# A minibinder against a DUF2889 protein

The target is a DUF2889 domain-containing protein from Pseudomonadota.

Target sequence: MANPNPLYGTGIFRRRIHLRADDNAVAVELEDGNHGFRIVLRHDGEQVSGIDVDAVRHPFNTCPEAAVPLQRIVGQRLDISAQTLRDRLVPGENCTHMFDMAALALSHARGNGSALEYDMAVEDEVDGRASRVEISRDGRSVHAWQVQAHHIVAPAALAGLPMMRGFHAWASRQFEGAELEAAIALQRAYFVAQSRRFSFDPPEANPGIGDGMPQGSCYSYNHGAVERALRSTNTVRDFTHTPEKLLRFEP

Starting binder: MEEDFRALLEVLKKMANEKNKEKIKEYEEAVERYEKDPSSFKDPLSLFDYYVAMLVNAGIDPFAGD

A model of the two together, with the target as the first chain:
């Protein structure tokens, strides 16, 4: 078992996403305590023409290989529905973070020089008490919730709704447009924030997930990557007090 | 949380192999104890959080599409 993180309860998981849509490309950058990814989705105004992935910081040495199944996005129309995209790319065959970044890029591909920045903060739980989760868009708070045992407890209008299983279904009924996009991004940050509960760095204390990796759960896991999957070293960061460092990809 | 514990258990069973099956059984037993005795809530929750963290690091969302 991975060791409990002795600092859990004192910090904040932070994630920042920056997106810039140009005439024929969408650049997306993502950084948090566990990941540093850059992608560029290229397009011709109608269809995706290419996607470049730079996995700058990642938890396993095999994480960059997930760029290969992501190439299925090439040729997709820019106006493809989220459901059709999932049917064609099959998210379970991709890295969740890379898929999410590509889907976000696609939804903004017609933005004509627009940019946006999301900031997410997920406070550690203290003694099982409710903790704050928040997403801001371009410096303005969009969602701020209190969460206990993976369920929202405040605001009252959302009380009882899950943060994990079933999130997309209820969020799609409650929100639309930019508010729905932000809610989905916040949920993903909340999901990743759970990794703060455990220490995965240094790798000798936490065996590579390859020994427990299932057949067919990811493109590479069954036939070569699972045997090669080793935890990367010195890849966990703590941005609790240094949100200004996000997206600098500092070593 | 009962349904969430069970949903994760079903995902983990699809991931079962000779190296991990005892760990998955430990989780299943913790869920069963909780279903019989709610005061044991922290037992399955601790293992739920552990497995979620492991799946996060593998880039796997066990509740994708929910």
């Amino acid at each position: 078992m991975a060791n409990p993180n002795p600092l859990y309860g004192t910090g904040i998981f932070r994630r920042r996403i920056h997106l810039r849509a140009d005439d024929n490309a969408v650049a997306v950058e993502l950084e948090d305590g566990n990941h540093g990814f850059r992608i560029v989705l290229r397009h011709d105004g109608e269809q995706v023409s290419g996607i470049d992935v730079d996995a700058v910081r990642h938890p396993f040495n095999t994480c960059p290989e997930a760029a290969v199944p992501l190439q299925r996005i090439v040729g997709q129309r820019l106006d493809i529905s989220a459901q059709t995209l999932r049917d064609r790319l099959v998210p379970g065959e991709n890295c969740t973070h890379m898929f999410d970044m590509a889907a976000l890029a696609l939804s903004h591909a017609r933005g004509n020089g627009s940019a946006l920045e999301y900031d997410m903060a997920v406070e550690d739980e203290v003694d099982g008490r409710a903790s704050r989760v928040e997403i801001s868009r371009d410096g303005r708070s969009v969602h701020a919730w209190q969460v206990q045992a993976h369920h929202i407890v405040a605001p009252a209008a959302l009380a009882g709704l899950p943060m994990m299983r079933g999130f997309h279904a209820w969020a799609s009924r409650q929100f639309e447009g930019a508010e729905l996009e932000a809610a989905i991004a916040l949920q993903r940050a909340y999901f990743v924030a759970q990794s703060r509960r455990f220490s995965f760095d240094p790798p000798e204390a936490n065996p590579g997930i390859g020994d427990g990796m299932p057949q067919g759960s990811c493109y590479s896991y069954n036939h070569g990557a699972v045997e090669r999957a080793l935890r990367s070293t010195n890849t966990v960061r703590d941005f609790t007090h240094t949100p200004e460092k996000l997206l600098r990809f500092e070593p | 949380m009962e349904e969430d514990f069970r949903a994760l258990l079903e995902v983990l069973k699809k991931m079962a192999n000779e190296k991990n099956k005892e760990k998955i059984k430990e989780y299943e037993e913790a869920v069963e104890r909780y279903e019989k005795d709610p005061s044991s809530f922290k037992d399955p929750l601790s293992l739920f959080d552990y497995y979620v963290a492991m799946l996060v690091n593998a880039g796997i969302d066990p509740f994708a599409g929910d």

All structures and binding outcomes here are computed predictions, and none comes from a laboratory measurement.

## The third helix and its flanking contacts

The first step, A7G+I60M, ranks far lower than the starting design. Binder A7, in the first helix, rests against target R165, while binder I60, in the C-terminal loop, lies against target S217 and Y221. The variant cannot be placed reliably on the target, and the effects of the two replacements cannot be separated here. The starting design remains the current lead.

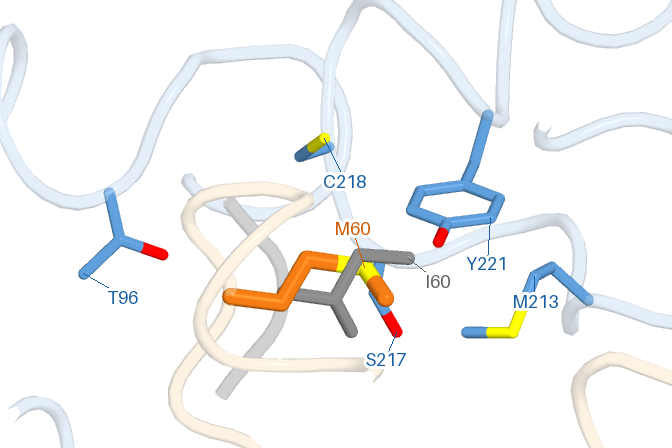
I60M near target T96, M213, S217, C218 and Y221, with the old side chain gray, the new one orange and target residues blue. These views use one predicted model apiece and draw its polar contacts as dashes; a bond that most other predictions lack is treated as absent in the text.

With D61Q, computed binding goes down. In the binder's C-terminal loop, D61 forms a salt bridge with target R188 and a backbone hydrogen bond to target T96. Glutamine touches target T96 and F191 but makes neither polar interaction, which suggests that the negative charge is useful here. The aspartate stays.

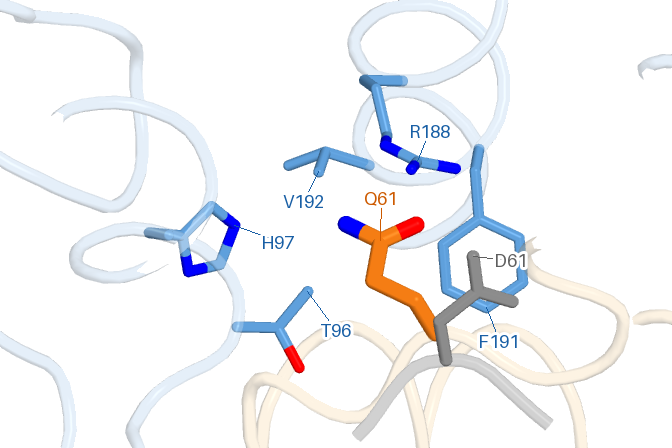
D61Q with target T96, H97, R188 and F191.

D49G is strongly disfavored by the calculation. From the binder's third helix, D49 makes a hydrogen bond to target H150 and a salt bridge with target R197. With glycine, no dependable binding mode emerges. Losing the carboxylate probably removes a polar anchor, although glycine may also loosen the helix. The current lead is unchanged.

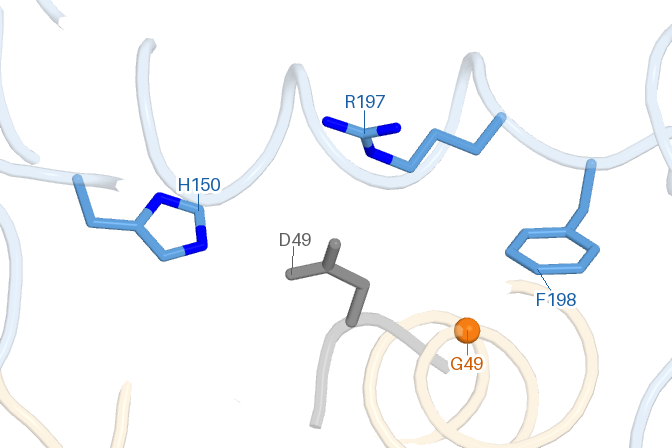
D49G with target H150, R197 and F198.

V56W ranks worse than the current lead and is dropped. Binder V56, late in the third helix, sits against target F191 and V192. Tryptophan keeps these neighbors, reaches target T96, H97 and R188, and adds a backbone hydrogen bond to H97. Wider contact thus brings no predicted gain, perhaps because the large ring is awkward to accommodate.

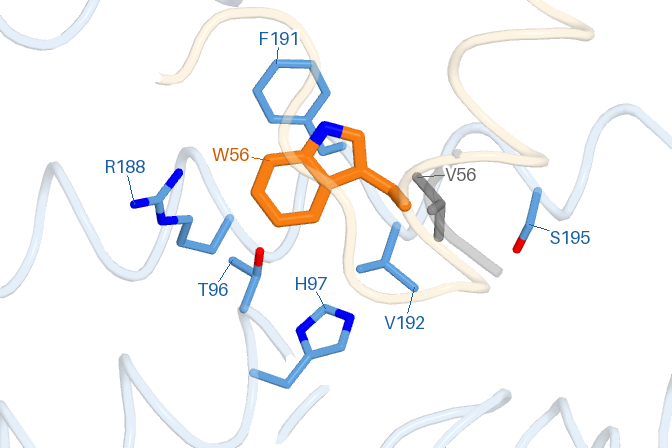
V56W among target T96, H97, R188, F191 and V192.

## The end of the third helix and the C-terminal loop

N57L+D66S is expected to hurt binding greatly and is not kept. Binder N57 lies against target F200, while the terminal binder residue, D66, only grazes target R165, G166 and F167. The variant has no trustworthy placement. Leucine gives up the amide's hydrogen-bonding ability and serine removes a charge, but either or both could be responsible.

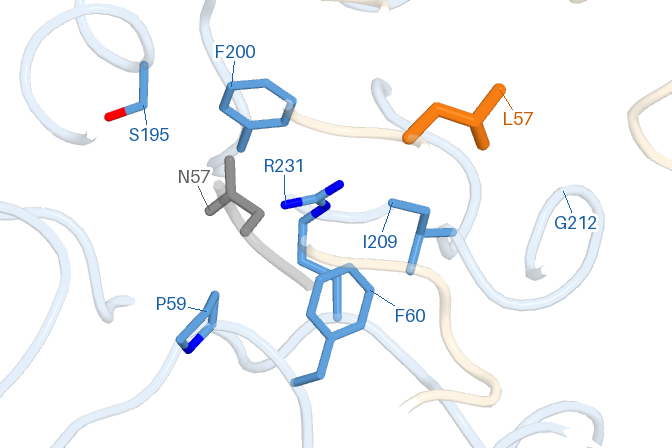
N57L, with the variant laid onto the earlier design's pose, near target P59, F60, S195, F200 and I209.

Computed binding falls steeply with F63E. The ring of binder F63, in the C-terminal loop, lies against target M164 and R165. Glutamate could in principle pair with that arginine, yet the variant finds no convincing bound arrangement. This patch appears to need nonpolar surface more than an opposite charge, and phenylalanine is retained.

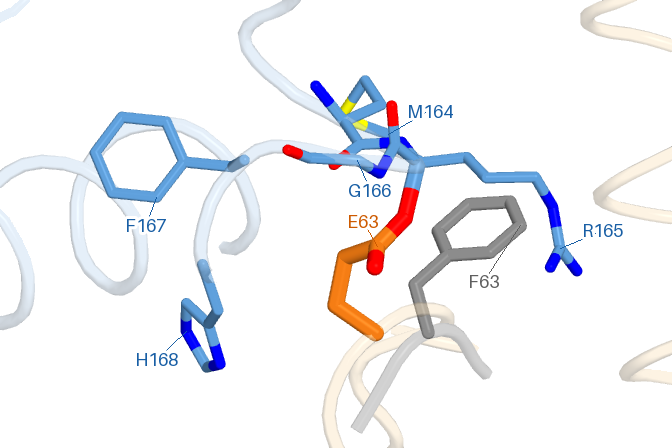
F63E beside target M164, R165, G166, F167 and H168.

N57R ranks far higher than the current lead. Like the asparagine, binder R57 touches target F200, but it also reaches target S195, hydrogen-bonds to target N34 and makes a backbone hydrogen bond to target H35. Nearby, binder D49, Y50 and A53 gain contact with target F198, F200 and S195, respectively, while binder V52 and A58 lose some packing.

Arginine combines a long aliphatic stem with a polar tip, which plausibly suits a site offering both an aromatic ring and hydrogen-bond partners. The N57R design becomes the current lead.

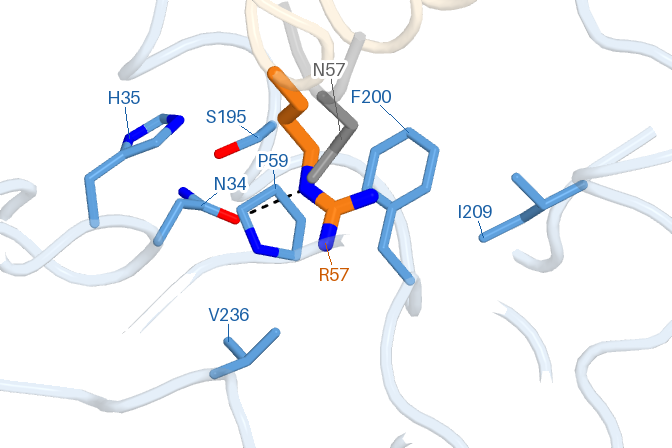
N57R among target N34, H35, P59, S195 and F200.

## The beginning of the third helix

S46M+D66W ranks lower and is set aside. Binder S46, early in the third helix, only brushes target F198, and methionine finds no consistent partner. At the binder's tail, W66 keeps the aspartate's contact with target R165 and adds a backbone-to-backbone hydrogen bond with target H168. Binder D61 loses its packing against target R188. These changes do not single out either replacement.

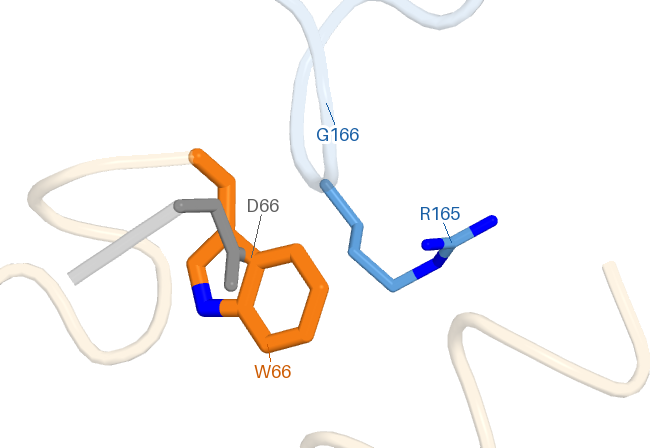
D66W beside target R165 and G166.

With S46E, computed binding goes down sharply, so serine stays. Glutamate likewise only skims target F198. Binder D4 and L45 gain some packing, while binder D61 again loses its packing against target R188. The contacts do not explain so large a drop.

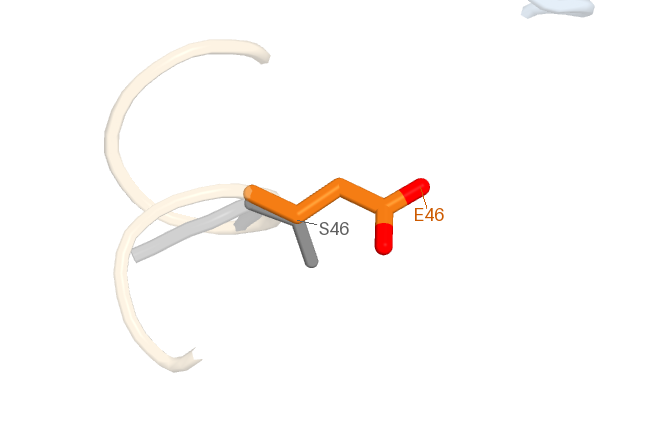
S46E, with no target residue close enough to be drawn.

S46Y ranks about level with the current lead and is not adopted. Tyrosine reaches target P4 and F198, while binder Y50 loses contact with target M1. The packing of binder D61 against target R188 disappears here too, so that loss alone is unlikely to explain the previous two outcomes.

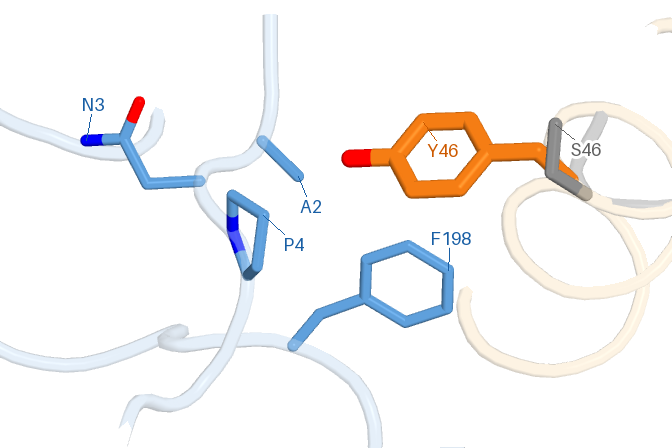
S46Y near target A2, N3, P4 and F198.

The calculation strongly disfavors F48S+D49Y. In the current lead, binder F48 lies against target H150 and M164, and binder D49 holds its hydrogen bond to target H150 and salt bridge with target R197. The variant cannot be positioned with confidence and is discarded. The result agrees with D49G in suggesting a need for aspartate, though losing the ring at position 48 may also matter.

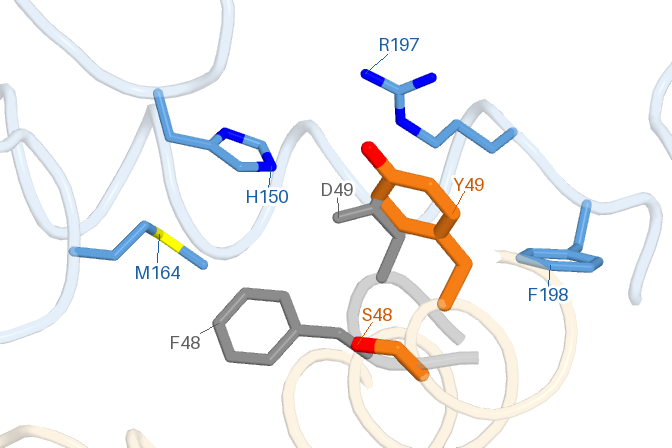
F48S+D49Y with target H150, M164, R197 and F198.

L45K+F48Y ranks much worse, leaving the current lead in place. Binder L45 has only a glancing contact with target H150, whereas lysine puts a positive charge near target R197. Binder Y48 keeps the phenylalanine's contact with target H150 but loses target M164. Charge repulsion and poorer nonpolar packing are both plausible causes.

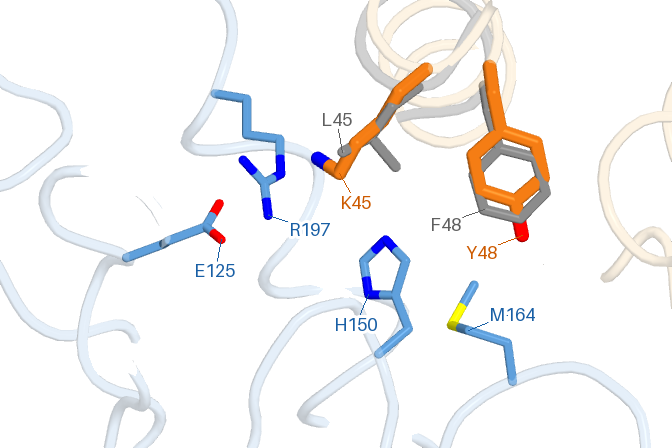
L45K+F48Y near target E125, H150, M164 and R197.

## Around target G212 and P214

M15H is expected to hurt considerably and is not carried forward. Both methionine and histidine at this first-helix position touch target P214. The differences lie in the binder's third helix, where V52 and V56 gain contacts while D49, Y50 and A53 lose those with target F198, F200 and Q194, respectively. A rigid, polar ring in place of a flexible, nonpolar chain may alter how the whole binder sits.

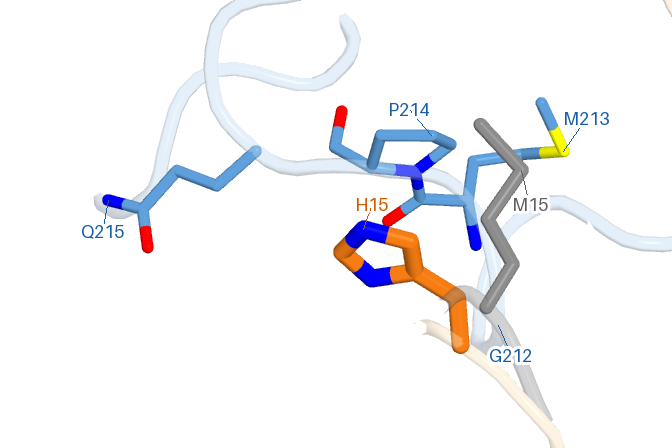
M15H, with the old binder laid onto the new pose, beside target G212, M213, P214 and Q215.

L55V brings a large fall in computed binding. Binder L55, in the third helix, also rests on target P214, and with valine the complex is no longer reliably predicted. Valine is shorter and branches next to the backbone, so it may both fall short of the proline and suit the helix less well. Leucine is kept.

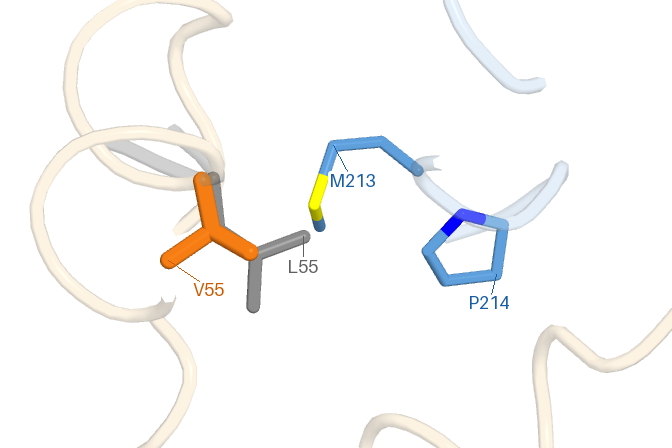
L55V beside target M213 and P214.

K23L ranks far below the current lead and is dropped. Binder K23, in the second helix, hardly meets target M1, while leucine settles against target G212. Among other shifts, binder Y50 loses target F200, and binder A53 loses target Q194 and S195. The new peripheral contact may come at the cost of seating the third helix.

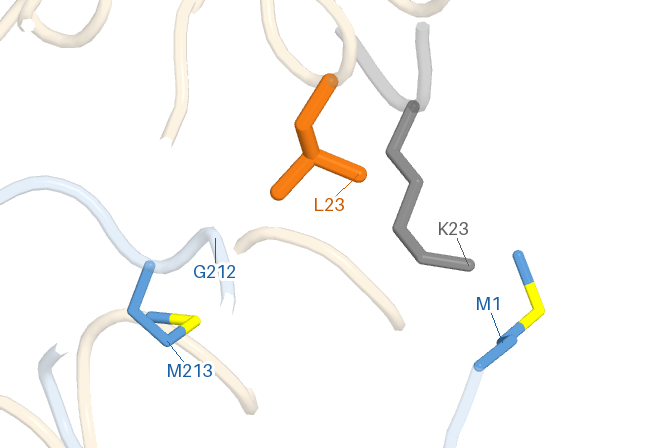
K23L with target M1, G212 and M213.

D4I+N20E is heavily disfavored by the calculation. Isoleucine removes the salt bridge between binder D4, in the first helix, and target R165, and the bridge from binder E3 to that arginine also vanishes. Binder loop residue N20 only skirts the target, whereas glutamate lies against target G212 and P214. Lost charge pairing is a likely contributor, but neither replacement is tested alone. Neither is kept.

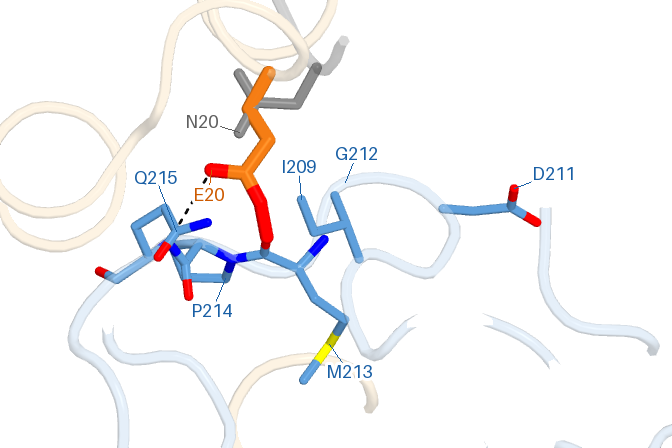
N20E near target D211, G212, M213, P214 and Q215.

## Target R165 and the aromatic surface

A7G, now alone, ranks far worse than the current lead. Alanine and glycine both make only marginal contact with target R165 in this background, but the variant loses the salt bridge from binder E3 to that residue. Glycine's flexibility may unsettle the first helix, so the alanine, which stays, probably has a structural role. A7G could also account for the first step, leaving the effect of I60M unknown.

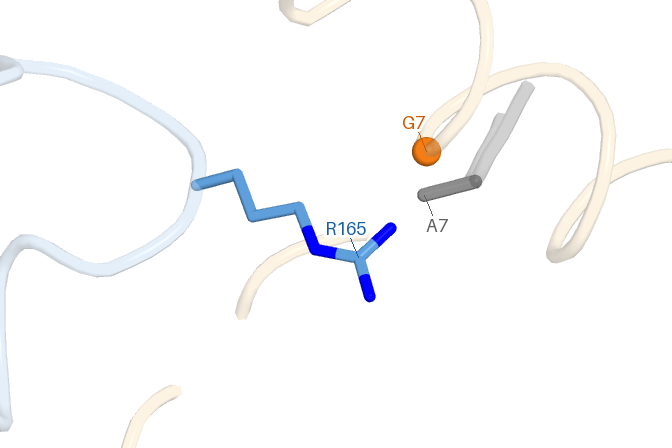
A7G beside target R165.

With Y50F+V56T, computed binding goes up. In the third helix, binder F50 keeps the tyrosine's contacts with target M1, A2, F198 and F200, suggesting that the hydroxyl is dispensable. Binder T56 preserves the valine's packing against target F191 and V192 and its backbone hydrogen bond to target H97, and adds a hydrogen bond to the backbone of target F191.

Threonine offers this bond at nearly the size of valine, a plausible advantage over tryptophan, though the gain cannot be assigned to either replacement. Although binder R57 now lies near the like charge of target R231, this design becomes the current lead.

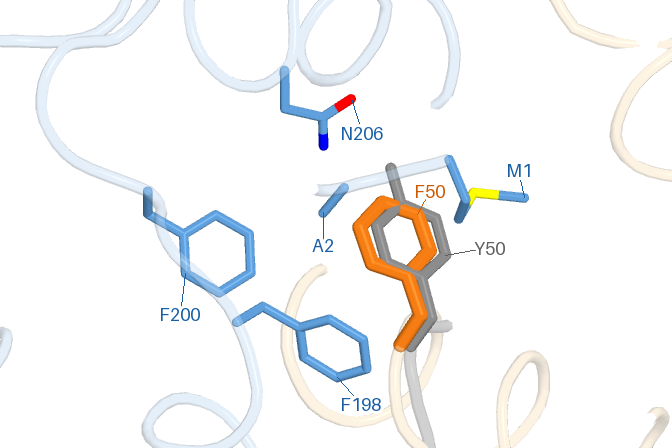
Y50F among target M1, A2, F198, F200 and N206.

## The interface as a whole

The best design overall carries Y50F+V56T+N57R. It ranks far higher than the start, and its interface is predicted with confidence.

Final binder: MEEDFRALLEVLKKMANEKNKEKIKEYEEAVERYEKDPSSFKDPLSLFDFYVAMLTRAGIDPFAGD

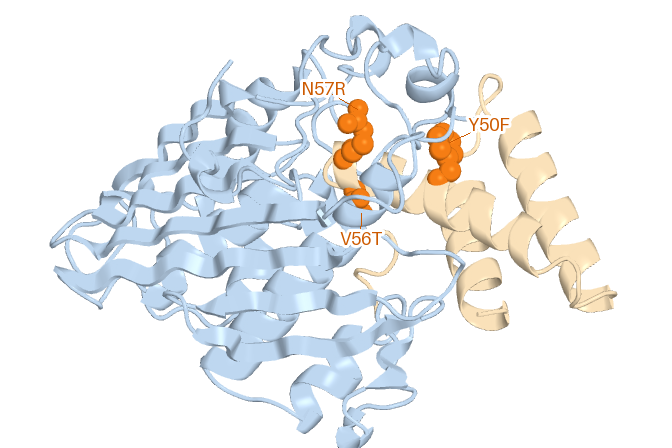
The whole final complex, with the target pale blue, the binder pale orange and the side chains that differ from the start as orange spheres.

The predictions favor a binder whose third helix covers target F191, F198 and F200 with nonpolar side chains, here binder F50, V52, A53 and M54, flanked by polar anchors. At one end, aspartate at binder position 49 pairs with target H150 and R197. At the other, arginine at position 57, the clearest single gain, reaches target N34. A compact residue suits position 56, with threonine favored in combination with F50.

Around this core, the calculation prefers binder M15 and L55 against target P214, phenylalanine at 63 and probably 48 against target M164, aspartate at 61 facing target R188, and an acidic start to the first helix facing target R165. It disfavors glycine at helical positions 7 and 49, tryptophan at 56, glutamate at 46 or 63, leucine at 23 and possibly a positive charge near target R197. Extra contact alone does not raise predicted binding: the favored designs add hydrogen bonds while keeping the existing anchors and most of the packing.